Side-chain swaps in an antibody Fv against a bacterial GIY-YIG domain-containing protein

The target was a bacterial GIY-YIG domain-containing protein.

Target sequence: MHSKRTLHHHVYVVLLDEGIAQLRSVQKLNPDRDLKKPCVYVGMTGIAPSLRFKKHKAGYKSSRYVRTYGIRLMPELYEALNPLSYDEAVIAEQGLARKLRSEGYTVVGGH

Starting Fv, numbered sequentially along each chain: VH: QVQLVQSGAEVKKPGASVKVSCKAFGYTFTSYYMHWVRQAPGQGLEWVGWISHNGSVTNYAQKFQGRVTMTRDTSISTAYMELSRLRSDDTAVYYCARWTSLLGIFDIWGQGTMVTVSS VL: DIQMTQSPSSVSASVGDRVTIACRASESIVVFLNWYQQRPGKAPQLLIYAAKRLRSGVPSRFSGSGSGTDFTLTINSLQPEDFATYYCQQFLKTPLTFGGGTKLEIK

Folding the sequences together gives this model.
Amino acid sequence: MHSKRTLHHHVYVVLLDEGIAQLRSVQKLNPDRDLKKPCVYVGMTGIAPSLRFKKHKAGYKSSRYVRTYGIRLMPELYEALNPLSYDEAVIAEQGLARKLRSEGYTVVGGH
Amino acid sequence: QVQLVQSGAEVKKPGASVKVSCKAFGYTFTSYYMHWVRQAPGQGLEWVGWISHNGSVTNYAQKFQGRVTMTRDTSISTAYMELSRLRSDDTAVYYCARWTSLLGIFDIWGQGTMVTVSS
Amino acid sequence: DIQMTQSPSSVSASVGDRVTIACRASESIVVFLNWYQQRPGKAPQLLIYAAKRLRSGVPSRFSGSGSGTDFTLTINSLQPEDFATYYCQQFLKTPLTFGGGTKLEIK
Repeated sequence: MHSKRTLHHHVYVVLLDEGIAQLRSVQKLNPDRDLKKPCVYVGMTGIAPSLRFKKHKAGYKSSRYVRTYGIRLMPELYEALNPLSYDEAVIAEQGLARKLRSEGYTVVGGH
Repeated sequence: QVQLVQSGAEVKKPGASVKVSCKAFGYTFTSYYMHWVRQAPGQGLEWVGWISHNGSVTNYAQKFQGRVTMTRDTSISTAYMELSRLRSDDTAVYYCARWTSLLGIFDIWGQGTMVTVSS
Repeated sequence: DIQMTQSPSSVSASVGDRVTIACRASESIVVFLNWYQQRPGKAPQLLIYAAKRLRSGVPSRFSGSGSGTDFTLTINSLQPEDFATYYCQQFLKTPLTFGGGTKLEIK
């Protein structure tokens, strides 16, 4: 039996190349973006964020945003939130994406 | 040293406006949002709103919408909050506070500006 | 809007006591919660962020715990300088909201 309080999950943030902001789909998701703020991807994972990022860059079950535009993790934006249970990570992923958008970041992911 | 220095205390009549200033020292002013928080005498803290690092975007709590205007002048590293159509229940200490998105905290606060609204 | 409820509104305690302060959110805020200390006549100062992380320079007698909707600030051995008002604050979404405060008074 698995405890629902098992803390194996992480939220994370990847810095993206600013060229992603030229995509109309990204602009539509971020109508209040601040051009001086970074472009980022928000995700969650059941493994270490560093390993998840490597898997993205290698194309394994990857986000097209991270594979194409991903530069590095930004642990300063998420490290204090981890670790989380699965259910907590689902909420935190959405909340972190919303928080960063409201602060002017260009955000993708966060589903 | 990093600090926020606010303008002095103000006494206003109902219906007037007040504009509080908050000058930043010791950090890159345009790298941070500025928030405003108020505290009525003997009461708790109440968030008023924020202004983005270059002033292009603002967000106000609903109860202040239409009465508050936040601006900033990046050439003198100063943020402003103006509250119009003052009422007696606007009597409070008004704080500016630097928000850091890296930690999601108010890490530096101004000393506060007492605004008294009385007939 | 996320409502934050603190209890008790005040507590009277002696130097050396253990004190706990509760904070409840109207919906889950996961760990998006800060604690502030405010001494009389002063601006608030950050004590704890992300529910349980101590700000640099904060004494280890302070601790935070909880996630979701229920959070606790604990002071393990109360010192004279700890007599102040304590506020929780959520930062999951705007409007940012504070608890009503807990005034800690010397007995």

All structures and outcomes were computed predictions, and none was confirmed by experiment.

Mutant 1. The starting design, as the first template, received serine in place of heavy-chain Asn54, a CDR-H2 residue with no lasting hold on the target. In silico, the swap raised affinity, and this mutant became the template. Ser54 found no consistent partner either, so the contacts did not explain the gain.

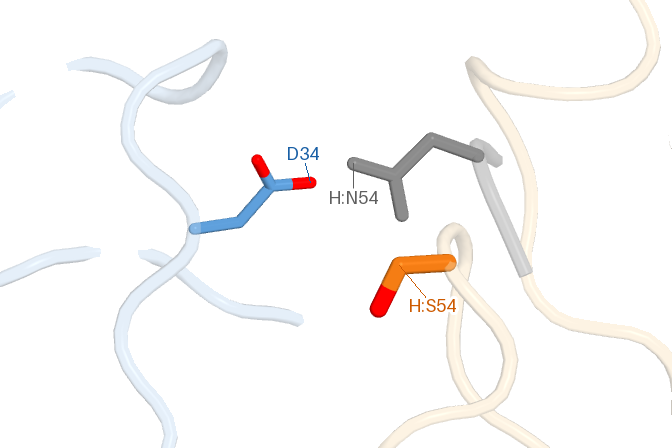
Serine (orange) in place of heavy-chain Asn54 (gray), with target Asp34 (blue). These views use one predicted model apiece and draw its polar contacts as dashes; a bond that most other predictions lack is treated as absent in the text.

Mutant 2. The light chain took leucine in place of Arg53 and aspartate in place of Phe91. Arg53, in CDR-L2, had hydrogen-bonded to the backbone of target Ala80 and Asn82, while Phe91, in CDR-L3, had rested against target Lys99. Versus the template, this was probably the weaker binder, and it was dropped. It could not be placed reliably on the target, leaving its contacts unknown. Loss of the hydrogen bonds or of the aromatic packing could have been responsible.

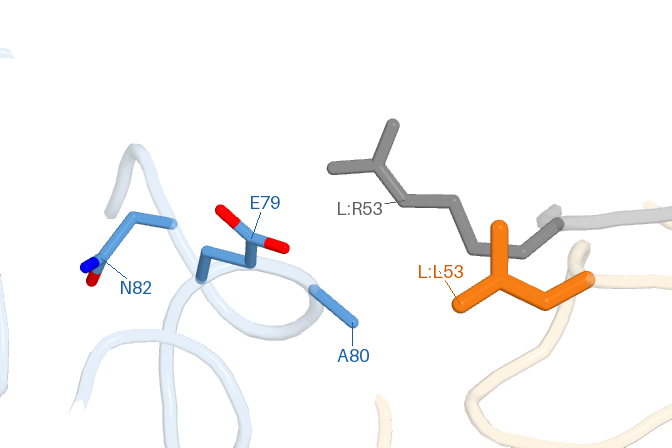
Leucine in place of light-chain Arg53, with target Glu79, Ala80 and Asn82.

Mutant 3. Serine went in place of heavy-chain Leu102, which had leaned on target Glu76 from CDR-H3. Once it was introduced, the modelled interaction strengthened, and the swap was kept. Ser102 still met Glu76, while heavy-chain Tyr33 lost a hydrogen bond to the backbone of target Gly104. A small polar side chain may have suited the edge of a charged residue better than a bulky hydrophobic one.

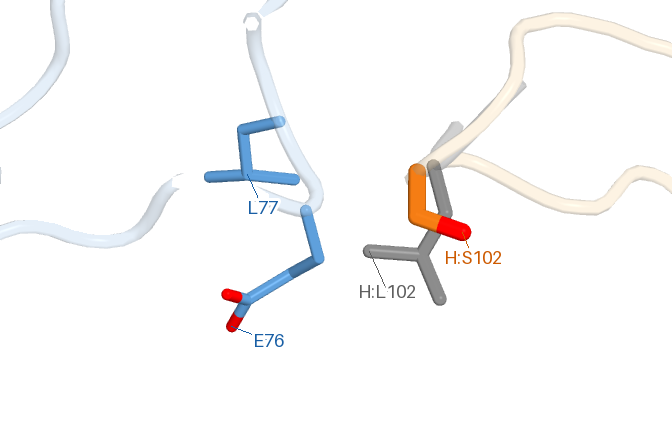
Serine in place of heavy-chain Leu102, with target Glu76 and Leu77.

Mutant 4. Leucine in place of heavy-chain Val57 was paired with phenylalanine in place of light-chain Leu92. Val57, in CDR-H2, had no regular partner, and Leu92, in CDR-L3, had touched target Gly95. The predicted result was a large improvement, and both swaps were carried forward. Leu57 only grazed target Asp32, but Phe92 covered target Ile91, Gly95 and Arg98 and hydrogen-bonded to Arg98 through its backbone. Light-chain Lys93 also settled against that arginine, while heavy-chain Ser101 lost a bond to target Glu103. Glycine leaves a shallow spot on a helix that a flat ring can cover, making Phe92 the likelier contributor, although neither swap was tested alone.

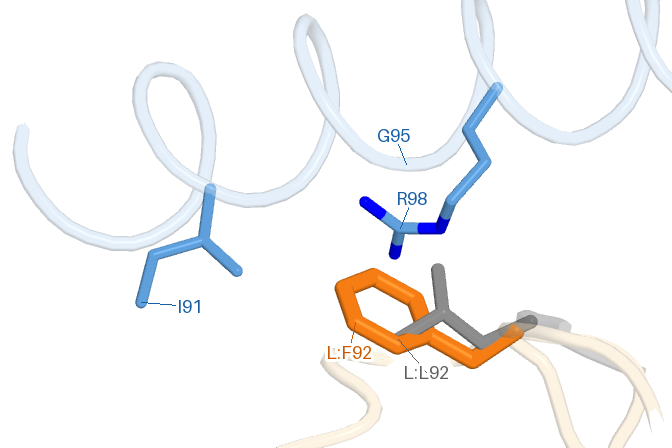
Phenylalanine in place of light-chain Leu92, with target Ile91, Gly95 and Arg98.

Mutant 5. Leucine was put in place of heavy-chain Ser102, which had lain against target Glu76. This appeared to leave predicted affinity lower, so serine stayed. Leu102 only brushed Glu76, and the bond from heavy-chain Tyr33 to the backbone of target Gly104 returned. The result agreed with mutant 3 and suggested that the extra hydrogen bond did not make up for a hydrophobic group beside an acid.

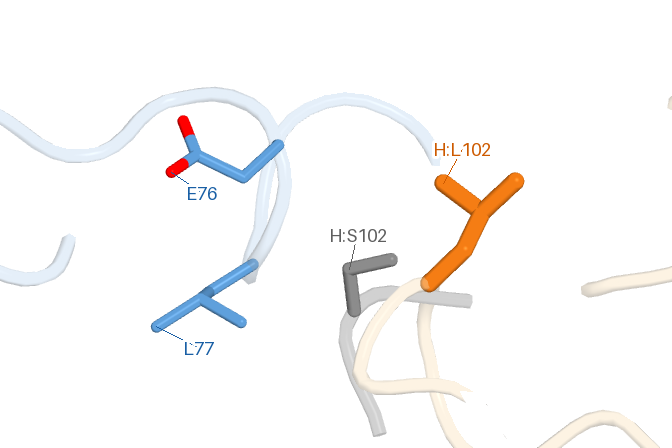
Leucine in place of heavy-chain Ser102, with target Glu76 and Leu77.

Mutant 6. This mutant carried tyrosine in place of heavy-chain Trp99 and arginine in place of light-chain Lys52. Trp99, in CDR-H3, had hydrogen-bonded to target Glu103, and Lys52, in CDR-L2, had made no persistent contact. It was predicted to bind more strongly than the template and replaced it. Tyr99 kept the bond to Glu103 and also packed against it, while Arg52 bonded to the backbone of target Leu81, Asn82 and Pro83. Heavy-chain Tyr33 gained a bond to target Asp34, although heavy-chain Ser101 lost its packing against target Glu103 and light-chain Ser67 its bond to target Arg5. Arginine's several donors suit the free carbonyls at a helix end, and tyrosine's hydroxyl suits a carboxylate, so either swap could have helped.

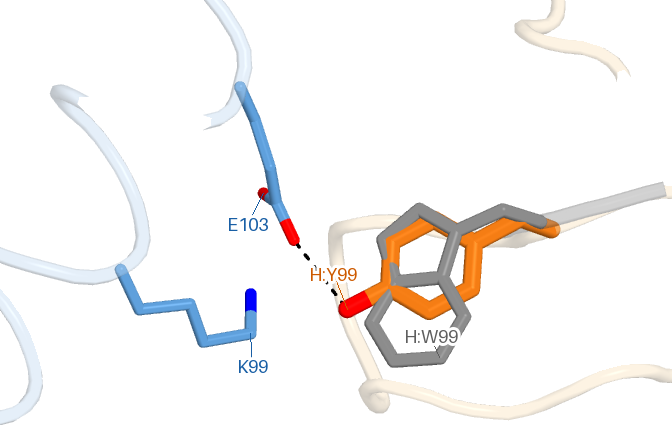
Tyrosine in place of heavy-chain Trp99, with target Lys99 and Glu103.

Mutant 7. Methionine in place of heavy-chain Ser101 came with tyrosine in place of light-chain Phe92. Ser101, in CDR-H3, had hydrogen-bonded to target Tyr105 and, through its backbone, to target Lys99. Phe92 had covered target Ile91, Gly95 and Arg98. With both introduced, the computed interaction weakened sharply, and neither was kept. Met101 reached target Lys37, Glu103 and Tyr105 but made no hydrogen bond to Tyr105, while Tyr92 retained the ring's packing partners. Heavy-chain Tyr33 lost its bond to target Asp34, and light-chain Arg52 its bond to target Leu81. Crowding by methionine or the cost of burying the new hydroxyl may have been to blame.

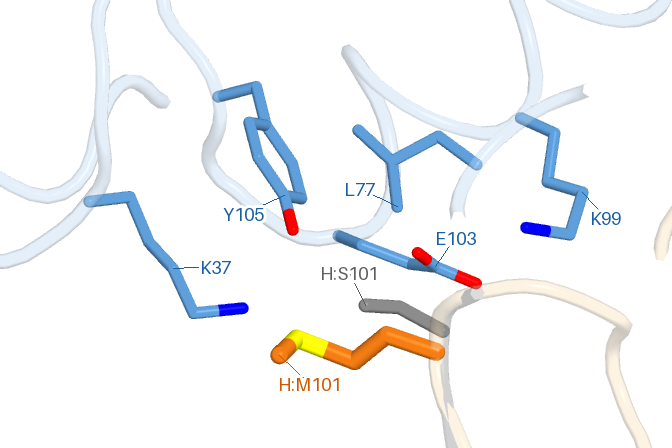
Methionine in place of heavy-chain Ser101, with target Lys37, Lys99, Glu103 and Tyr105.

Mutant 8. Serine went in place of heavy-chain Tyr33 and leucine in place of light-chain Phe92. From CDR-H1, Tyr33 had bonded to target Asp34 and the Glu103 backbone and lain against Lys37. Phe92 had spanned target Ile91, Gly95 and Arg98. The prediction amounted to a large setback, and the template stood. Ser33 only skimmed target Ser102 and Glu103, and Leu92 packed against Ile91 alone, keeping its backbone bond to Arg98. Nearby heavy-chain residues found new contacts, but heavy-chain Tyr99 lost its bond to target Glu103. Removing a ring from each of two patches probably loosened the fit, in unknown shares.

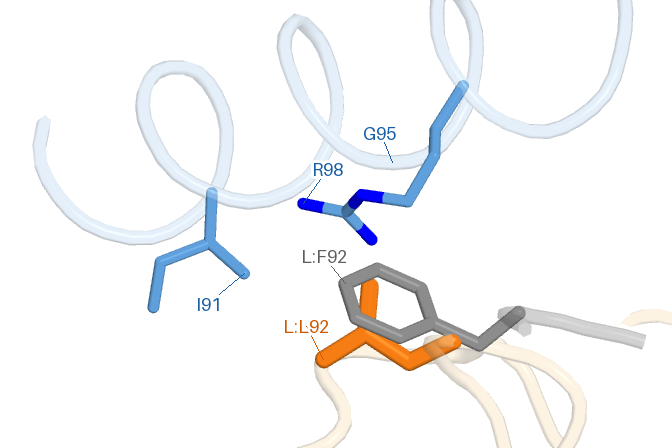
Leucine in place of light-chain Phe92, with target Ile91, Gly95 and Arg98.

Mutant 9. Isoleucine was put in place of light-chain Val30, a CDR-L1 residue that had sat against target Glu88, Ile91 and Ala92. The swap seemed to leave computed affinity much lower and was discarded. Ile30 kept Glu88 and Ile91 but lost Ala92. Light-chain Phe32 came away from target Gly95, and heavy-chain Tyr33 lost its bond to target Asp34. The site was probably so snug that one extra carbon shifted the binder's seating.

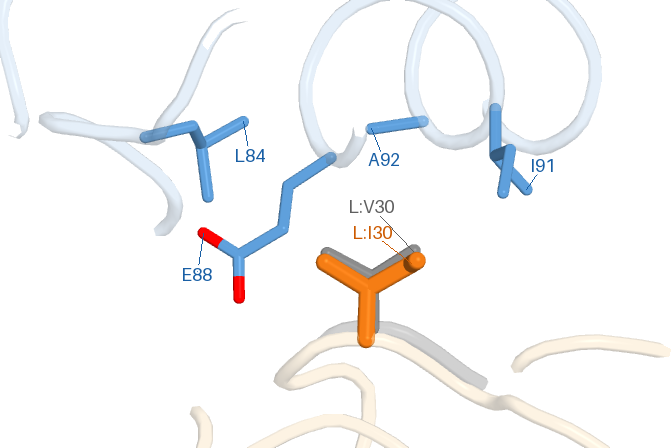
Isoleucine in place of light-chain Val30, with target Leu84, Glu88, Ile91 and Ala92.

Mutant 10. The light chain took valine in place of Ser28 and threonine in place of Arg53. Ser28, in CDR-L1, had just reached target Ile91, and Arg53 had bonded to the backbone of target Ala80 and Asn82. In silico, the pair left affinity about the same, and the template was retained. Val28 packed against Ile91, while Thr53 made only slight contact with Ala80. The new packing may have offset the lost bonds, or both positions may have mattered little.

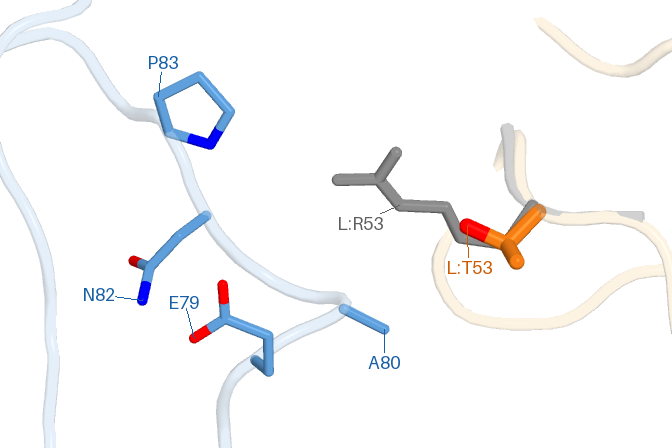
Threonine in place of light-chain Arg53, with target Glu79, Ala80, Asn82 and Pro83.

Mutant 11. Leucine went in place of heavy-chain Tyr99, which had both packed against and hydrogen-bonded to target Glu103. Compared with the template, this was predicted to be a far weaker binder, and tyrosine stayed. Leu99 scarcely reached Glu103, and the bonds from heavy-chain Tyr33 to target Asp34 and from heavy-chain Ser101 to target Tyr105 disappeared. Tryptophan and tyrosine had each offered the glutamate a donor on a large ring, which this position probably needed.

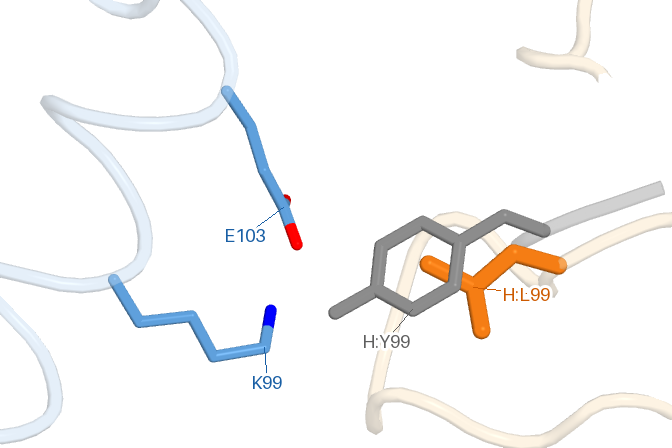
Leucine in place of heavy-chain Tyr99, with target Lys99 and Glu103.

Mutant 12. Proline was put in place of heavy-chain Ser101, which had bonded to target Lys99 and Tyr105. Once it was in, the modelled interaction weakened greatly, and the swap was dropped. Pro101 preserved the backbone bond to Lys99 but neither bonded to nor packed against Tyr105. Like methionine in mutant 7, it lacked a hydroxyl, which pointed to the value of the Tyr105 bond. Proline may also have strained the loop.

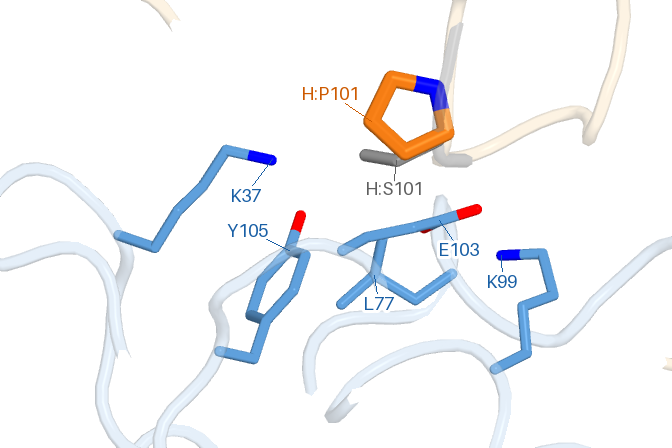
Proline in place of heavy-chain Ser101, with target Lys99, Glu103 and Tyr105.

Mutant 13. The light chain received tyrosine in place of Phe92 and glutamate in place of Lys93. Phe92 had covered target Ile91, Gly95 and Arg98, and Lys93 had lightly touched Arg98. In sum, the pair was a large predicted setback and was not kept. Tyr92 hydrogen-bonded to Arg98 and the Ile91 backbone but no longer packed against Arg98. Glu93 stayed at the fringe of that arginine and formed no salt bridge. Both mutants containing Tyr92 fared badly, which cast suspicion on its hydroxyl, but each carried a second swap.

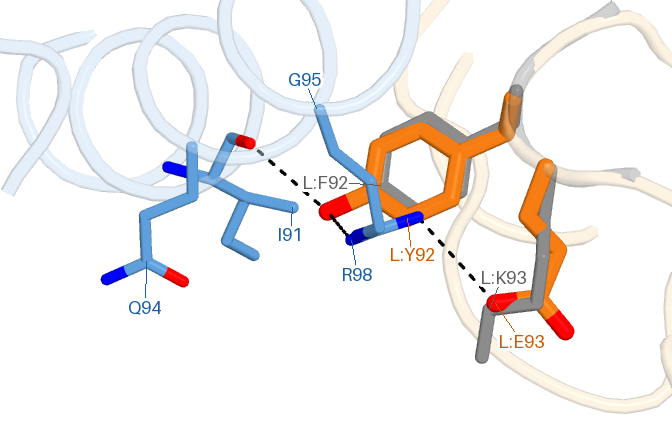
Tyrosine and glutamate in place of light-chain Phe92 and Lys93, with target Ile91, Gln94, Gly95 and Arg98.

Mutant 14. Glutamate went in place of light-chain Phe91 and isoleucine in place of light-chain Phe92. The first ring had rested on target Lys99 and the second on target Ile91, Gly95 and Arg98. Expected affinity came out much lower, and the template was unchanged. No dependable bound arrangement emerged from which to read contacts. Mutant 2 had also lacked one with an acid at light-chain position 91, hinting that an opposite charge could not replace a ring lying along the lysine.

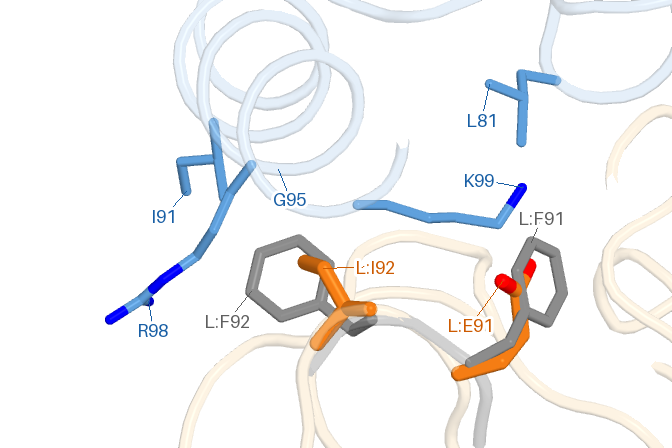
Glutamate and isoleucine in place of light-chain Phe91 and Phe92, with target Ile91, Gly95, Arg98 and Lys99.

Mutant 15. Aspartate in place of heavy-chain Ser102 was combined with tyrosine in place of light-chain Phe32. Ser102 had grazed target Glu76 and Leu77, while Phe32, in CDR-L1, had nestled among target Leu81, Ala92, Gly95, Leu96 and Lys99. In silico, the pair lowered affinity greatly and was set aside. Asp102 lay against Glu76. Tyr32 bonded to the backbone of Ala92 and Leu96 but lost the packing against Leu96 and Lys99. Either adjacent negative charges or a hydroxyl in a largely hydrophobic pocket could have been costly, and this mutant alone could not distinguish them.

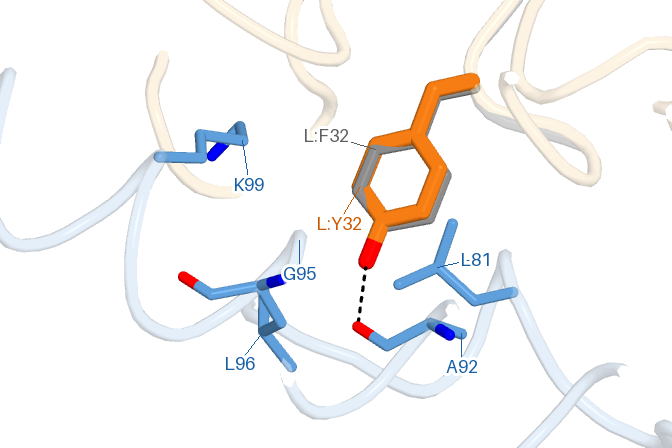
Tyrosine in place of light-chain Phe32, with target Leu81, Ala92, Gly95, Leu96 and Lys99.

Mutant 16. Serine went in place of heavy-chain His53, which had leaned on target Lys37 from CDR-H2. Versus the template, this was probably the stronger binder, and it was carried forward. Ser53 had no stable contact, but neighbouring heavy-chain Ser54 now rested on target Lys36. The smaller side chain may have let the two loops settle together more comfortably.

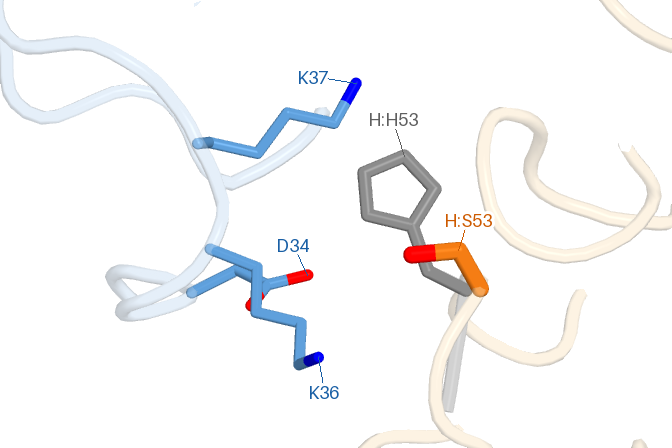
Serine in place of heavy-chain His53, with target Asp34, Lys36 and Lys37.

Mutant 17. The heavy chain took aspartate in place of Tyr33 and alanine in place of Ser102. Tyr33 had engaged target Asp34, Lys37 and Glu103, and Ser102 had brushed target Glu76, Leu77 and Lys99. With both introduced, the predicted interaction persisted at about the same strength, and the template stayed. Asp33 formed a salt bridge with Lys37 but sat near the like charge of Glu103, while Ala102 remained marginal. Heavy-chain Trp50 and Ser101 gained contacts with Glu103, and heavy-chain Ser54 bonded to Asp34, although some packing was lost elsewhere. The salt bridge and these adjustments may have compensated for the missing ring.

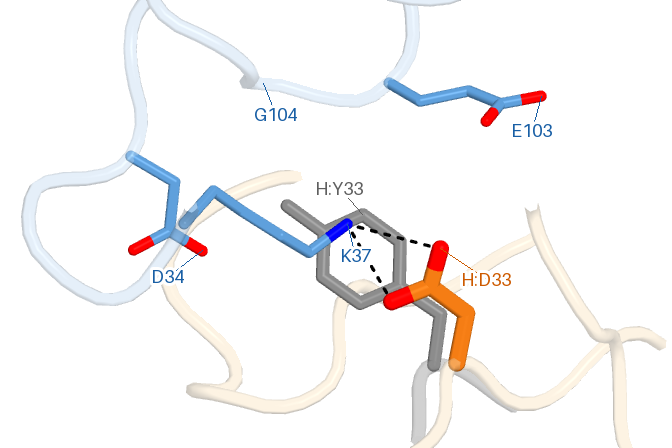
Aspartate in place of heavy-chain Tyr33, with target Asp34, Lys37, Glu103 and Gly104.

Mutant 18. Aspartate alone was put in place of heavy-chain Ser102, which had lightly touched target Glu76, Leu77 and Lys99. The computed result was a roughly neutral change, and serine was retained. Asp102 lay against Glu76 without evident penalty. This implicated light-chain Tyr32 in the large loss of mutant 15, although the two templates differed at heavy-chain position 53.

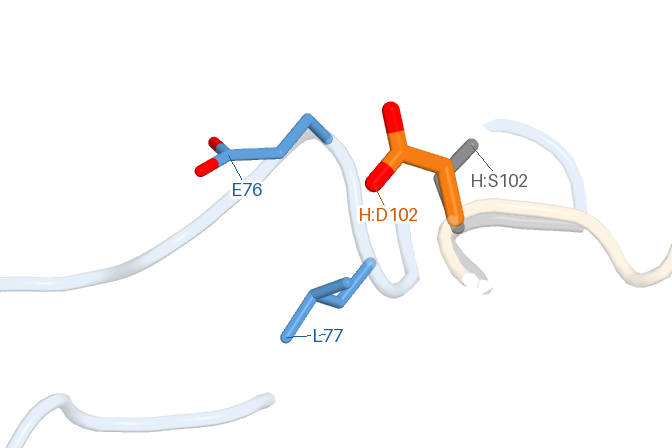
Aspartate in place of heavy-chain Ser102, with target Glu76 and Leu77.

The best design overall was mutant 16, which ranked far above the start and had a confidently predicted interface. It carried heavy-chain Ser53, Ser54, Leu57, Tyr99 and Ser102, with light-chain Arg52 and Phe92.

Final Fv: VH: QVQLVQSGAEVKKPGASVKVSCKAFGYTFTSYYMHWVRQAPGQGLEWVGWISSSGSLTNYAQKFQGRVTMTRDTSISTAYMELSRLRSDDTAVYYCARYTSSLGIFDIWGQGTMVTVSS VL: DIQMTQSPSSVSASVGDRVTIACRASESIVVFLNWYQQRPGKAPQLLIYAARRLRSGVPSRFSGSGSGTDFTLTINSLQPEDFATYYCQQFFKTPLTFGGGTKLEIK

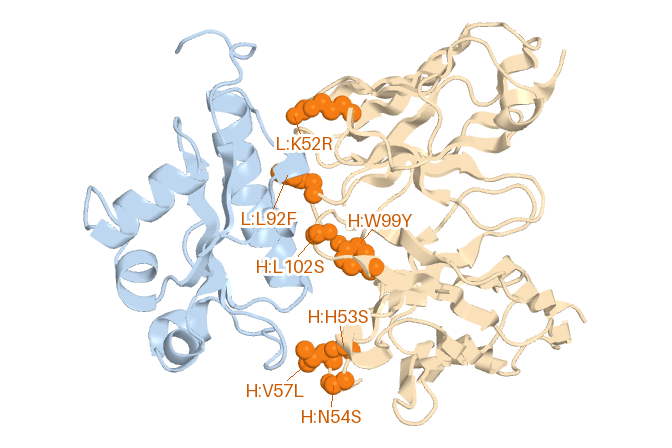
The final complex, with the target pale blue, the binder pale orange and the side chains that differ from the start as orange spheres.

On the light chain, the predictions favored closely fitted nonpolar side chains along the target helix from Glu88 to Lys99: valine at position 30 and phenylalanine at 32, 91 and 92. The evidence for the three rings came from paired swaps. Arginine at light-chain 52 suited the target backbone from Leu81 to Pro83, though its effect was never isolated, and light-chain Arg53 appeared replaceable in one pairing.

On the heavy chain, they favored an aromatic hydrogen-bond donor at 99 for target Glu103, serine at 101 for target Tyr105, serines at 53 and 54, and a small or polar residue at 102. Tyrosine at 33 linked target Asp34, Lys37 and Glu103, with aspartate a possible alternative. The predictions argued against isoleucine at light-chain 30, leucine at heavy-chain 99 or 102, and proline at heavy-chain 101. Less directly, they disfavored tyrosine at light-chain 32, acids at light-chain 91, and tyrosine or aliphatic residues at light-chain 92.